# Side-chain requirements of a nanobody interface with a cupin protein

The target was a cupin domain-containing protein from a Gemmatimonadota bacterium, and the sequence used may represent a single domain of it. Its site comprised several β-strands and neighbouring loops, which a 124-residue nanobody approached mainly through CDR2 and CDR3.

Target sequence: MDHPISTPQHLAKLVDYQDGSVVSRVLFRGPGGTITLFAFAEGQGLSEHTNPNDAVVQILDGEVSIRIAETIHHVEEGGVLHLPPSVPHALLEGAPFKMLLTLLKVPPRED

Starting nanobody: QVQLQESGGGLVQAGGSLRLSCTVSGRTIGDLVIGWFRQAAGKGREFVAAMNVALGIAYHTDSVKGRFTISKDSAKNTMYLQMNSLKPEDTAVYYCAHGDGDLSFGRSSSYYNWGQGTQVTVSS

Predicted structure:
């Protein structure tokens, strides 16, 4: 079982940019969710999409504009933003950036 | 051993639609990145779209944004590529492939196993 964060690490150094591409690296995967690092080269973003789970984006290097529904949020290095479940969102193209994405799988509510 | 099988290709007039399927055996798609690539006659393999299934994150190349949509059916362990507003330049053999969560989405070298391909032909 390979756990790249079983010893202390510097997050932004765990992933490198690749020209013209988006690179991902899974840091942790479990039944409660995932933690994934991304490096977006210049001009790279993510098209509008939805996810049924909560996600939290933390910007580790650079900056990015994130559209959630009709609102654009500019997130600087060190910034954090919640992506609500089932709401369309996109990461807009621009300058390079690195982010940590935490996906939280929430069990159904007991009523 | 992971195996991928494309289906759904065919001949369609410009402006029409097709849905390609990529059925995966040997692993659940929920742990995979599934990518679609295409190769026109005499040309290299071109990235079309990919999805990290666990994260629900989809990435489409610029020439297909707004026209093509990648989606999944986890119960059937199948990925789909819905192709709308088809153009003659979309004519190609379409391949699906898989990688894991450590990859460069648009680079074919990041994908481990490939299907045999399905032909899409768009007539004017």

Residues are numbered sequentially along each chain, without an antibody numbering scheme. In the starting design, CDR2 lay over a hydrophobic patch around the target's F38, L46, L101 and L103, while CDR3 ran alongside target residues Q18 to V26. Each mutant was built from the running best and compared with it. All structures and effects were computed, and none was confirmed by experiment.

## 1. D102->S/F105->D

Relative to the starting design, D102->S/F105->D made the predicted interaction with the target far weaker. Binder D102 had rested against target R25 and hydrogen-bonded to the backbone of V26, while binder F105 had paired its backbone with target V22 and lain against S24. The mutant could not be placed reliably on the target. Losing an acid beside an arginine and replacing an aromatic ring with a charge could both have been costly, but their effects were not separable. The starting design was retained.

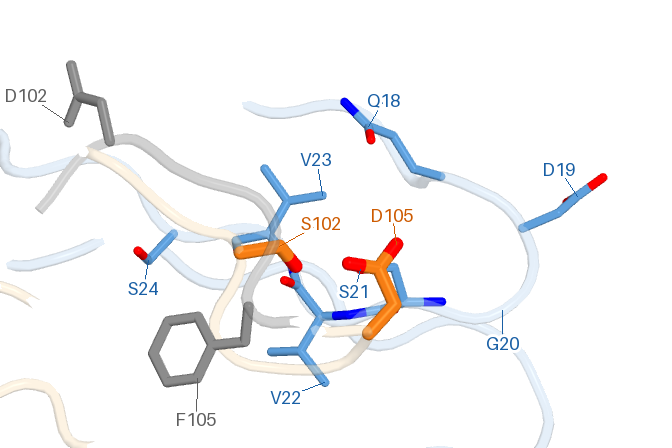
D102->S/F105->D laid onto the earlier design's pose near target residues Q18 to S24, with old side chains gray, new ones orange and target residues blue. Dashes in these pictures mark polar contacts in a single prediction; the text follows the consensus of the predictions, so the two can differ.

## 2. A54->E

Once A54->E was made, the modelled interaction was greatly strengthened. The CDR2 alanine had only grazed the target's N51 and L103. Glutamate formed salt bridges with target R29 and K105 and also lay against the lysine, so the gain probably came from supplying a negative charge to a previously unpaired basic patch. In CDR3, binder F105 gained contact with target V22 and F38. This mutant became the running best.

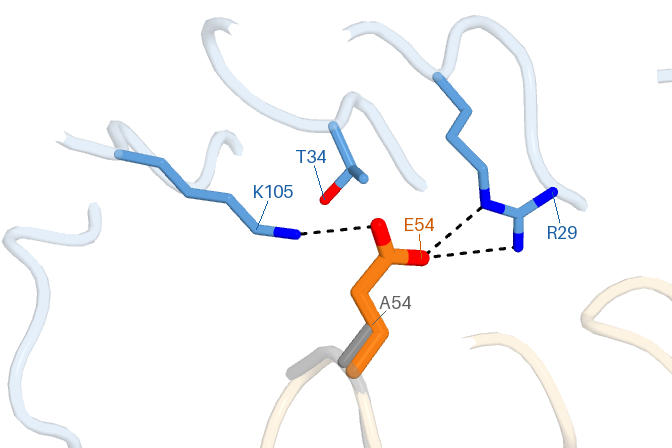
A54->E with target residues R29, T34 and K105.

## 3. I57->F

Introducing I57->F brought no appreciable shift in predicted binding. The CDR2 isoleucine had contacted the target's F38 and L46, and phenylalanine kept both while reaching M99 and L101. The hydrophobic patch seemed to have room for a ring, although the added contact gave no clear benefit here. The running best was unchanged.

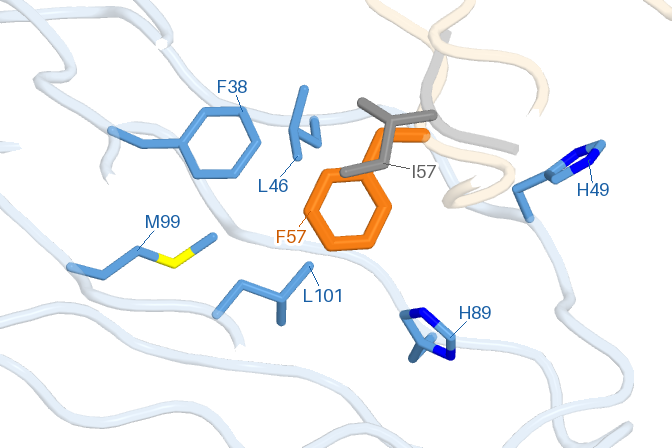
I57->F with target residues F38, L46, H49, H89, M99 and L101.

## 4. S104->A

The S104->A mutant's affinity was estimated to be lower than that of the running best. In that design, the CDR3 serine hydrogen-bonded to the target's Q18 and S21, whereas alanine merely brushed these residues and the nearby V22 and V23. Since alanine lacks only the hydroxyl, the loss suggested that this polar edge of the site favored a hydrogen-bonding partner. Serine was kept.

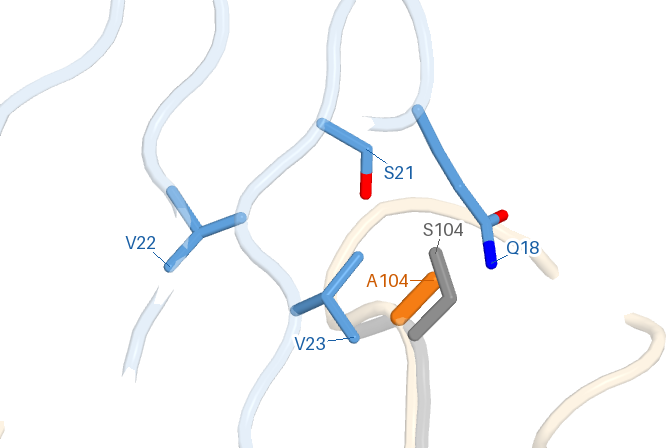
S104->A with target residues Q18, S21, V22 and V23.

## 5. S104->N

Relative to the running best, S104->N left the predicted interaction neither stronger nor weaker. Asparagine preserved the hydrogen bond to target S21 and exchanged the bond to Q18 for close contact with Q18 and V23. Elsewhere, binder F105 settled against target S24, and binder R107 lost its bond to the backbone of target D19. Taken with the alanine result, this implied that position 104 needed a polar group, though not necessarily a hydroxyl. The change was not adopted.

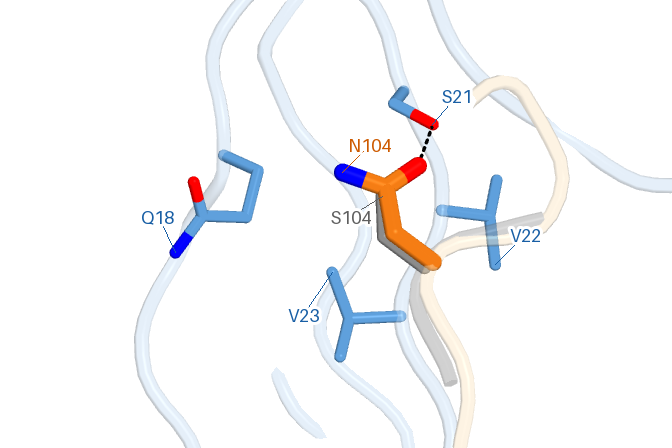
S104->N with target residues Q18, S21, V22 and V23.

## 6. R107->N

With R107->N in place, the modelled interaction was preserved at about the level of the running best. The CDR3 arginine had hydrogen-bonded to the backbone of target D19, while the shorter asparagine made only glancing contact with target Q18 and S21. That bond therefore appeared dispensable, as the previous mutant had also suggested. With nothing gained, arginine remained.

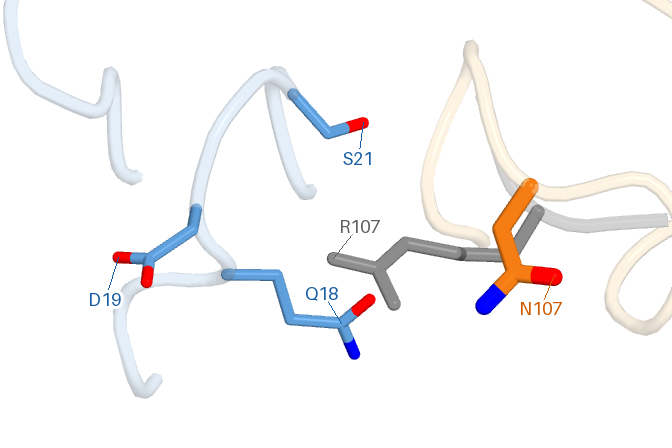
R107->N with target residues Q18, D19 and S21.

## 7. L55->M

Introducing L55->M produced a decline in predicted binding. The CDR2 leucine had nestled among the target's F38, L101 and L103. Methionine retained F38 and the backbone hydrogen bond to target N51, but reached T36 in place of the leucines. Binder I57 also lost contact with target F38, and binder Y59 lost its bond to the backbone of target G20. Branched leucine probably fitted this surface better than a flexible, unbranched chain, and it was retained.

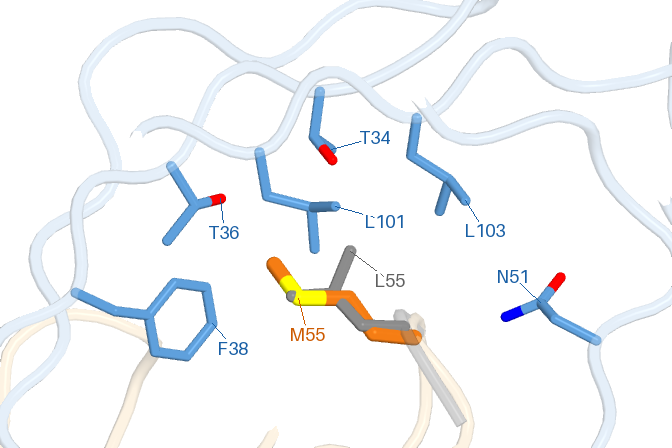
L55->M with target residues T34, T36, F38, N51, L101 and L103.

## 8. L103->H

The affinity of the L103->H mutant was estimated to be far below that of the running best. Leucine and histidine at this CDR3 position made the same backbone hydrogen bond with target S24, so the direct contacts did not explain the drop. Binder F105 did lose contact with target F38, raising the possibility that leucine helped to shape the loop. The change was discarded.

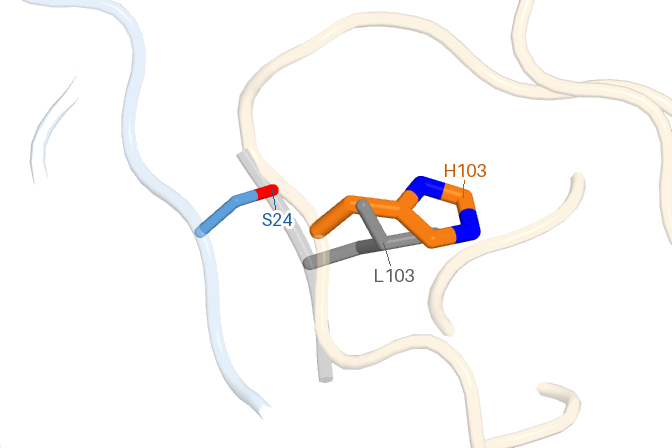
L103->H with target residue S24.

## 9. E54->L/R107->E

Relative to the running best, E54->L/R107->E made the predicted interaction far weaker. Leucine at binder position 54 contacted target L103 and made a backbone hydrogen bond to N51, but the salt bridges to R29 and K105 were gone. Glutamate at binder position 107 lost the bond to the backbone of target D19 and found no stable partner. The earlier mutants made the lost salt bridges a plausible cause, although an acid near D19 could also have been unfavorable, and neither change was tested alone. Neither was carried forward.

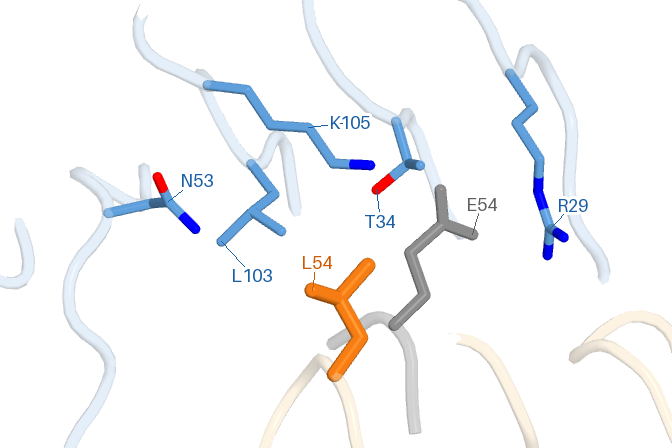
The E54->L change with target residues R29, T34, L103 and K105.

## 10. E54->D

Once E54->D was made, the modelled interaction was undermined. Aspartate still formed salt bridges with the target's R29 and K105, but no longer lay against the lysine as glutamate had. Charge alone thus seemed insufficient for the full benefit, and glutamate's extra methylene probably provided better reach and packing. Binder E54 was kept.

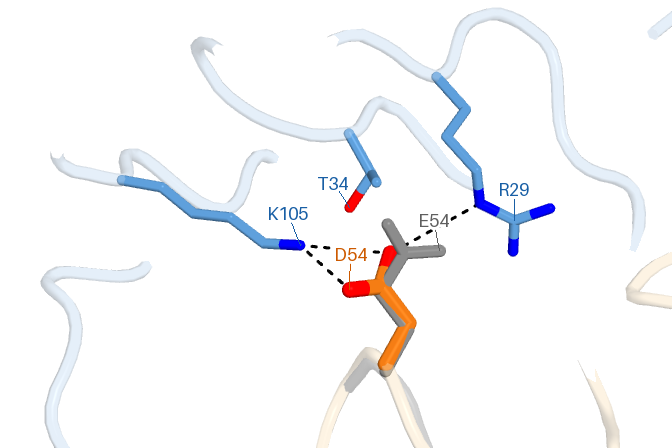
E54->D with target residues R29, T34 and K105.

## 11. D102->Q

Introducing D102->Q led to a fall in predicted binding. Glutamine stayed in contact with target R25 but lost aspartate's hydrogen bond to the backbone of V26, and the adjacent binder G101 lost its backbone bond to target S24. A short carboxylate may have held this stretch of CDR3 against the target strand more effectively than a longer, neutral amide. The running best stood.

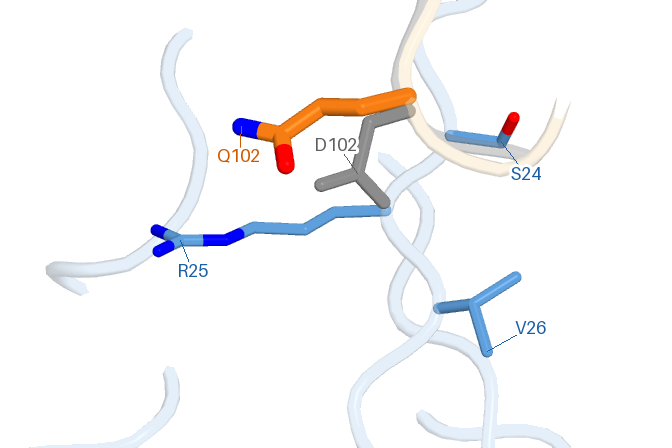
D102->Q with target residues S24, R25 and V26.

## 12. F105->L

The F105->L mutant's affinity was estimated to be lower than that of the running best. Leucine preserved both the backbone pairing and the side-chain contact with target V22, but did not reach target F38 as phenylalanine had. This CDR3 position appeared to need a larger, perhaps aromatic, side chain to span the two residues. The change was set aside.

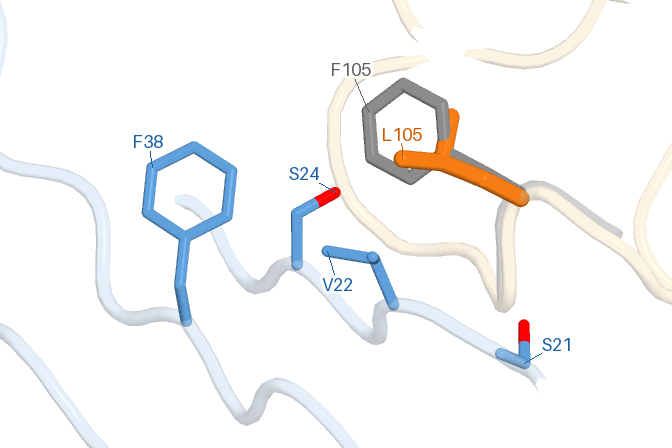
F105->L with target residues S21, V22, S24 and F38.

## 13. G101->P

Relative to the running best, G101->P weakened the predicted interaction. Proline kept the backbone hydrogen bond to target S24 and added contact with V26, so the contacts alone did not account for the result. Glycine can adopt backbone angles that proline cannot, and CDR3 may have depended on that freedom. Glycine was retained.

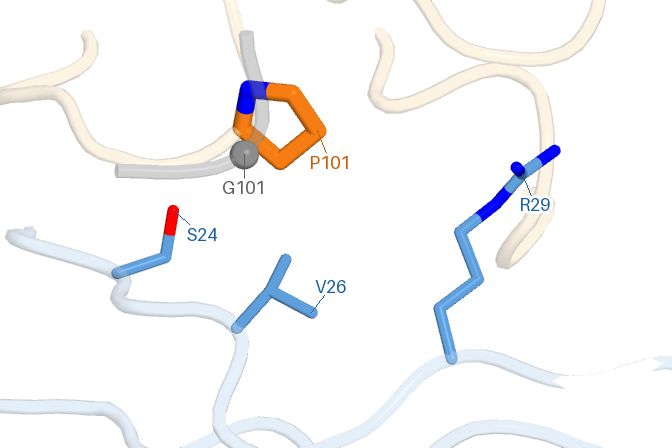
G101->P with target residues S24, V26 and R29.

## 14. G56->S/F105->L

Once G56->S/F105->L was made, the modelled interaction was weakened. Like glycine, serine at CDR2 position 56 only skimmed the target around H49 and N51, while binder L105 again fell short of target F38. Binder I57 also lost F38, and binder Y59 traded its hydrogen bonds to target Q44 and the G20 backbone for contact with L46. Because F105->L had been unfavorable alone, it could have accounted for the decline, and the serine offered no evident rescue. Both changes were dropped.

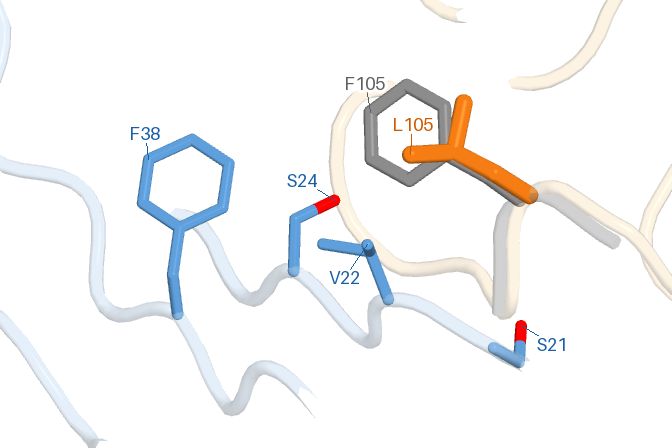
The F105->L change with target residues S21, V22, S24 and F38.

## 15. G101->V/L103->M

Introducing G101->V/L103->M caused a large decline in predicted binding. Both CDR3 positions kept their backbone hydrogen bonds to target S24, the valine added contact with target V26, and binder F105 gained contact with S24. These contacts did not explain the loss. Altered loop geometry was one possibility, consistent with the earlier mutants at both positions, but neither change could be singled out. The running best remained in place.

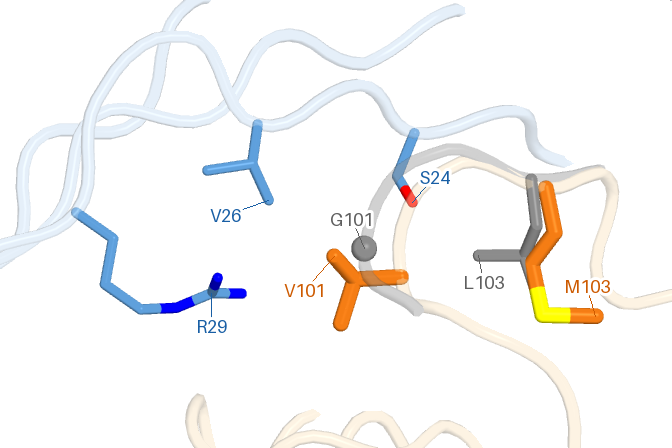
G101->V/L103->M with target residues S24, V26 and R29.

## 16. I57->F/G106->S

The I57->F/G106->S mutant's affinity was estimated to be higher than that of the running best. Binder F57 again extended the contact from target F38 and L46 to M99 and L101. In CDR3, S106 kept glycine's backbone bond to target S21, lay against that residue, and added hydrogen bonds to S21 and the G20 backbone. Binder F105 also gained a backbone bond to S21, while binder Y59 moved from target G20 and Q44 to L46.

Since I57->F alone had been neutral, the serine probably supplied the gain by fastening CDR3 to the target loop, although it may have needed the phenylalanine to do so. Both changes entered the running best.

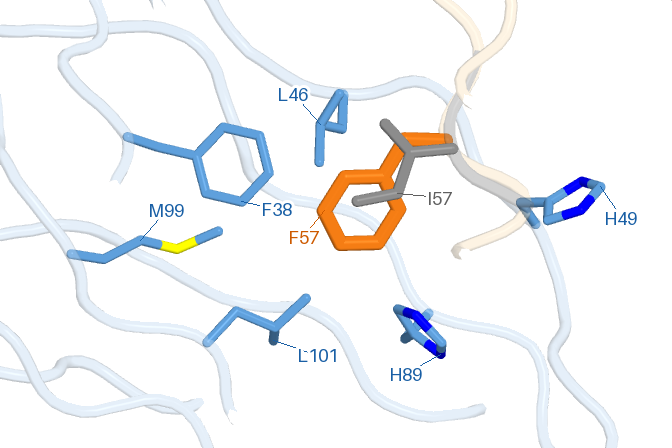
The I57->F change with target residues F38, L46, H49, H89, M99 and L101.

## 17. F105->W

Relative to the new running best, F105->W made the predicted interaction stronger. In that design, the phenylalanine ring lay against target V22 without close contact to F38. Tryptophan kept the backbone bonds to target S21 and V22, spanned V22 and F38, and hydrogen-bonded to S24. Binder Y59 left target L46 and recovered its bonds to G20 and Q44. The indole probably suited this spot by combining a broad hydrophobic face with a hydrogen-bond donor, and the change was kept.

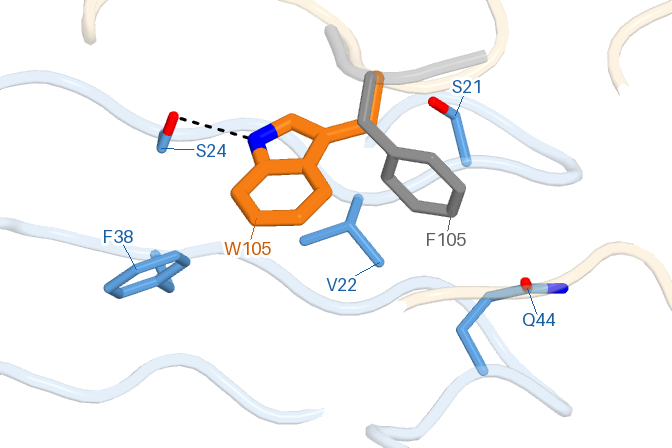
F105->W with target residues S21, V22, S24, F38 and Q44.

## The final design and the target's preferences

The best design overall carried A54->E/I57->F/F105->W/G106->S. Its interface was modelled with confidence, and its predicted binding was far stronger than that of the starting nanobody.

Final nanobody: QVQLQESGGGLVQAGGSLRLSCTVSGRTIGDLVIGWFRQAAGKGREFVAAMNVELGFAYHTDSVKGRFTISKDSAKNTMYLQMNSLKPEDTAVYYCAHGDGDLSWSRSSSYYNWGQGTQVTVSS

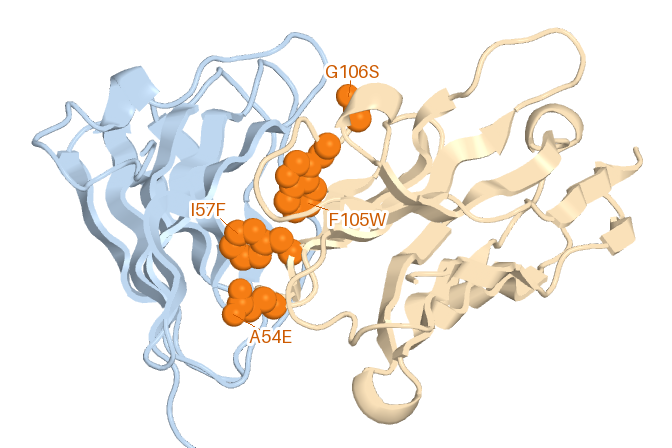
The whole final complex, with the target pale blue, the binder pale orange and the side chains that differ from the start shown as orange spheres.

In CDR2, the predictions favored an acid at position 54 to meet the target's R29 and K105, with glutamate preferred to aspartate. Beside it, they favored leucine at 55 and either isoleucine or phenylalanine at 57 to cover the hydrophobic patch around target F38, with only phenylalanine tested alongside S106.

In CDR3, they favored a large aromatic residue at 105, best of all tryptophan, bridging target V22 and F38. Small polar side chains suited its neighbours near target S21: serine or asparagine at 104, and serine at 106. G101, D102 and L103 were best left intact along the target's S24 to V26 strand, whereas position 107 tolerated asparagine.

The predictions argued against removing or shortening the acid at binder position 54, placing methionine at 55, removing the polar group at 104, or shrinking the residue at 105. They also discouraged the substitutions tried at 101 to 103, even where the backbone hydrogen bonds survived and new contacts appeared.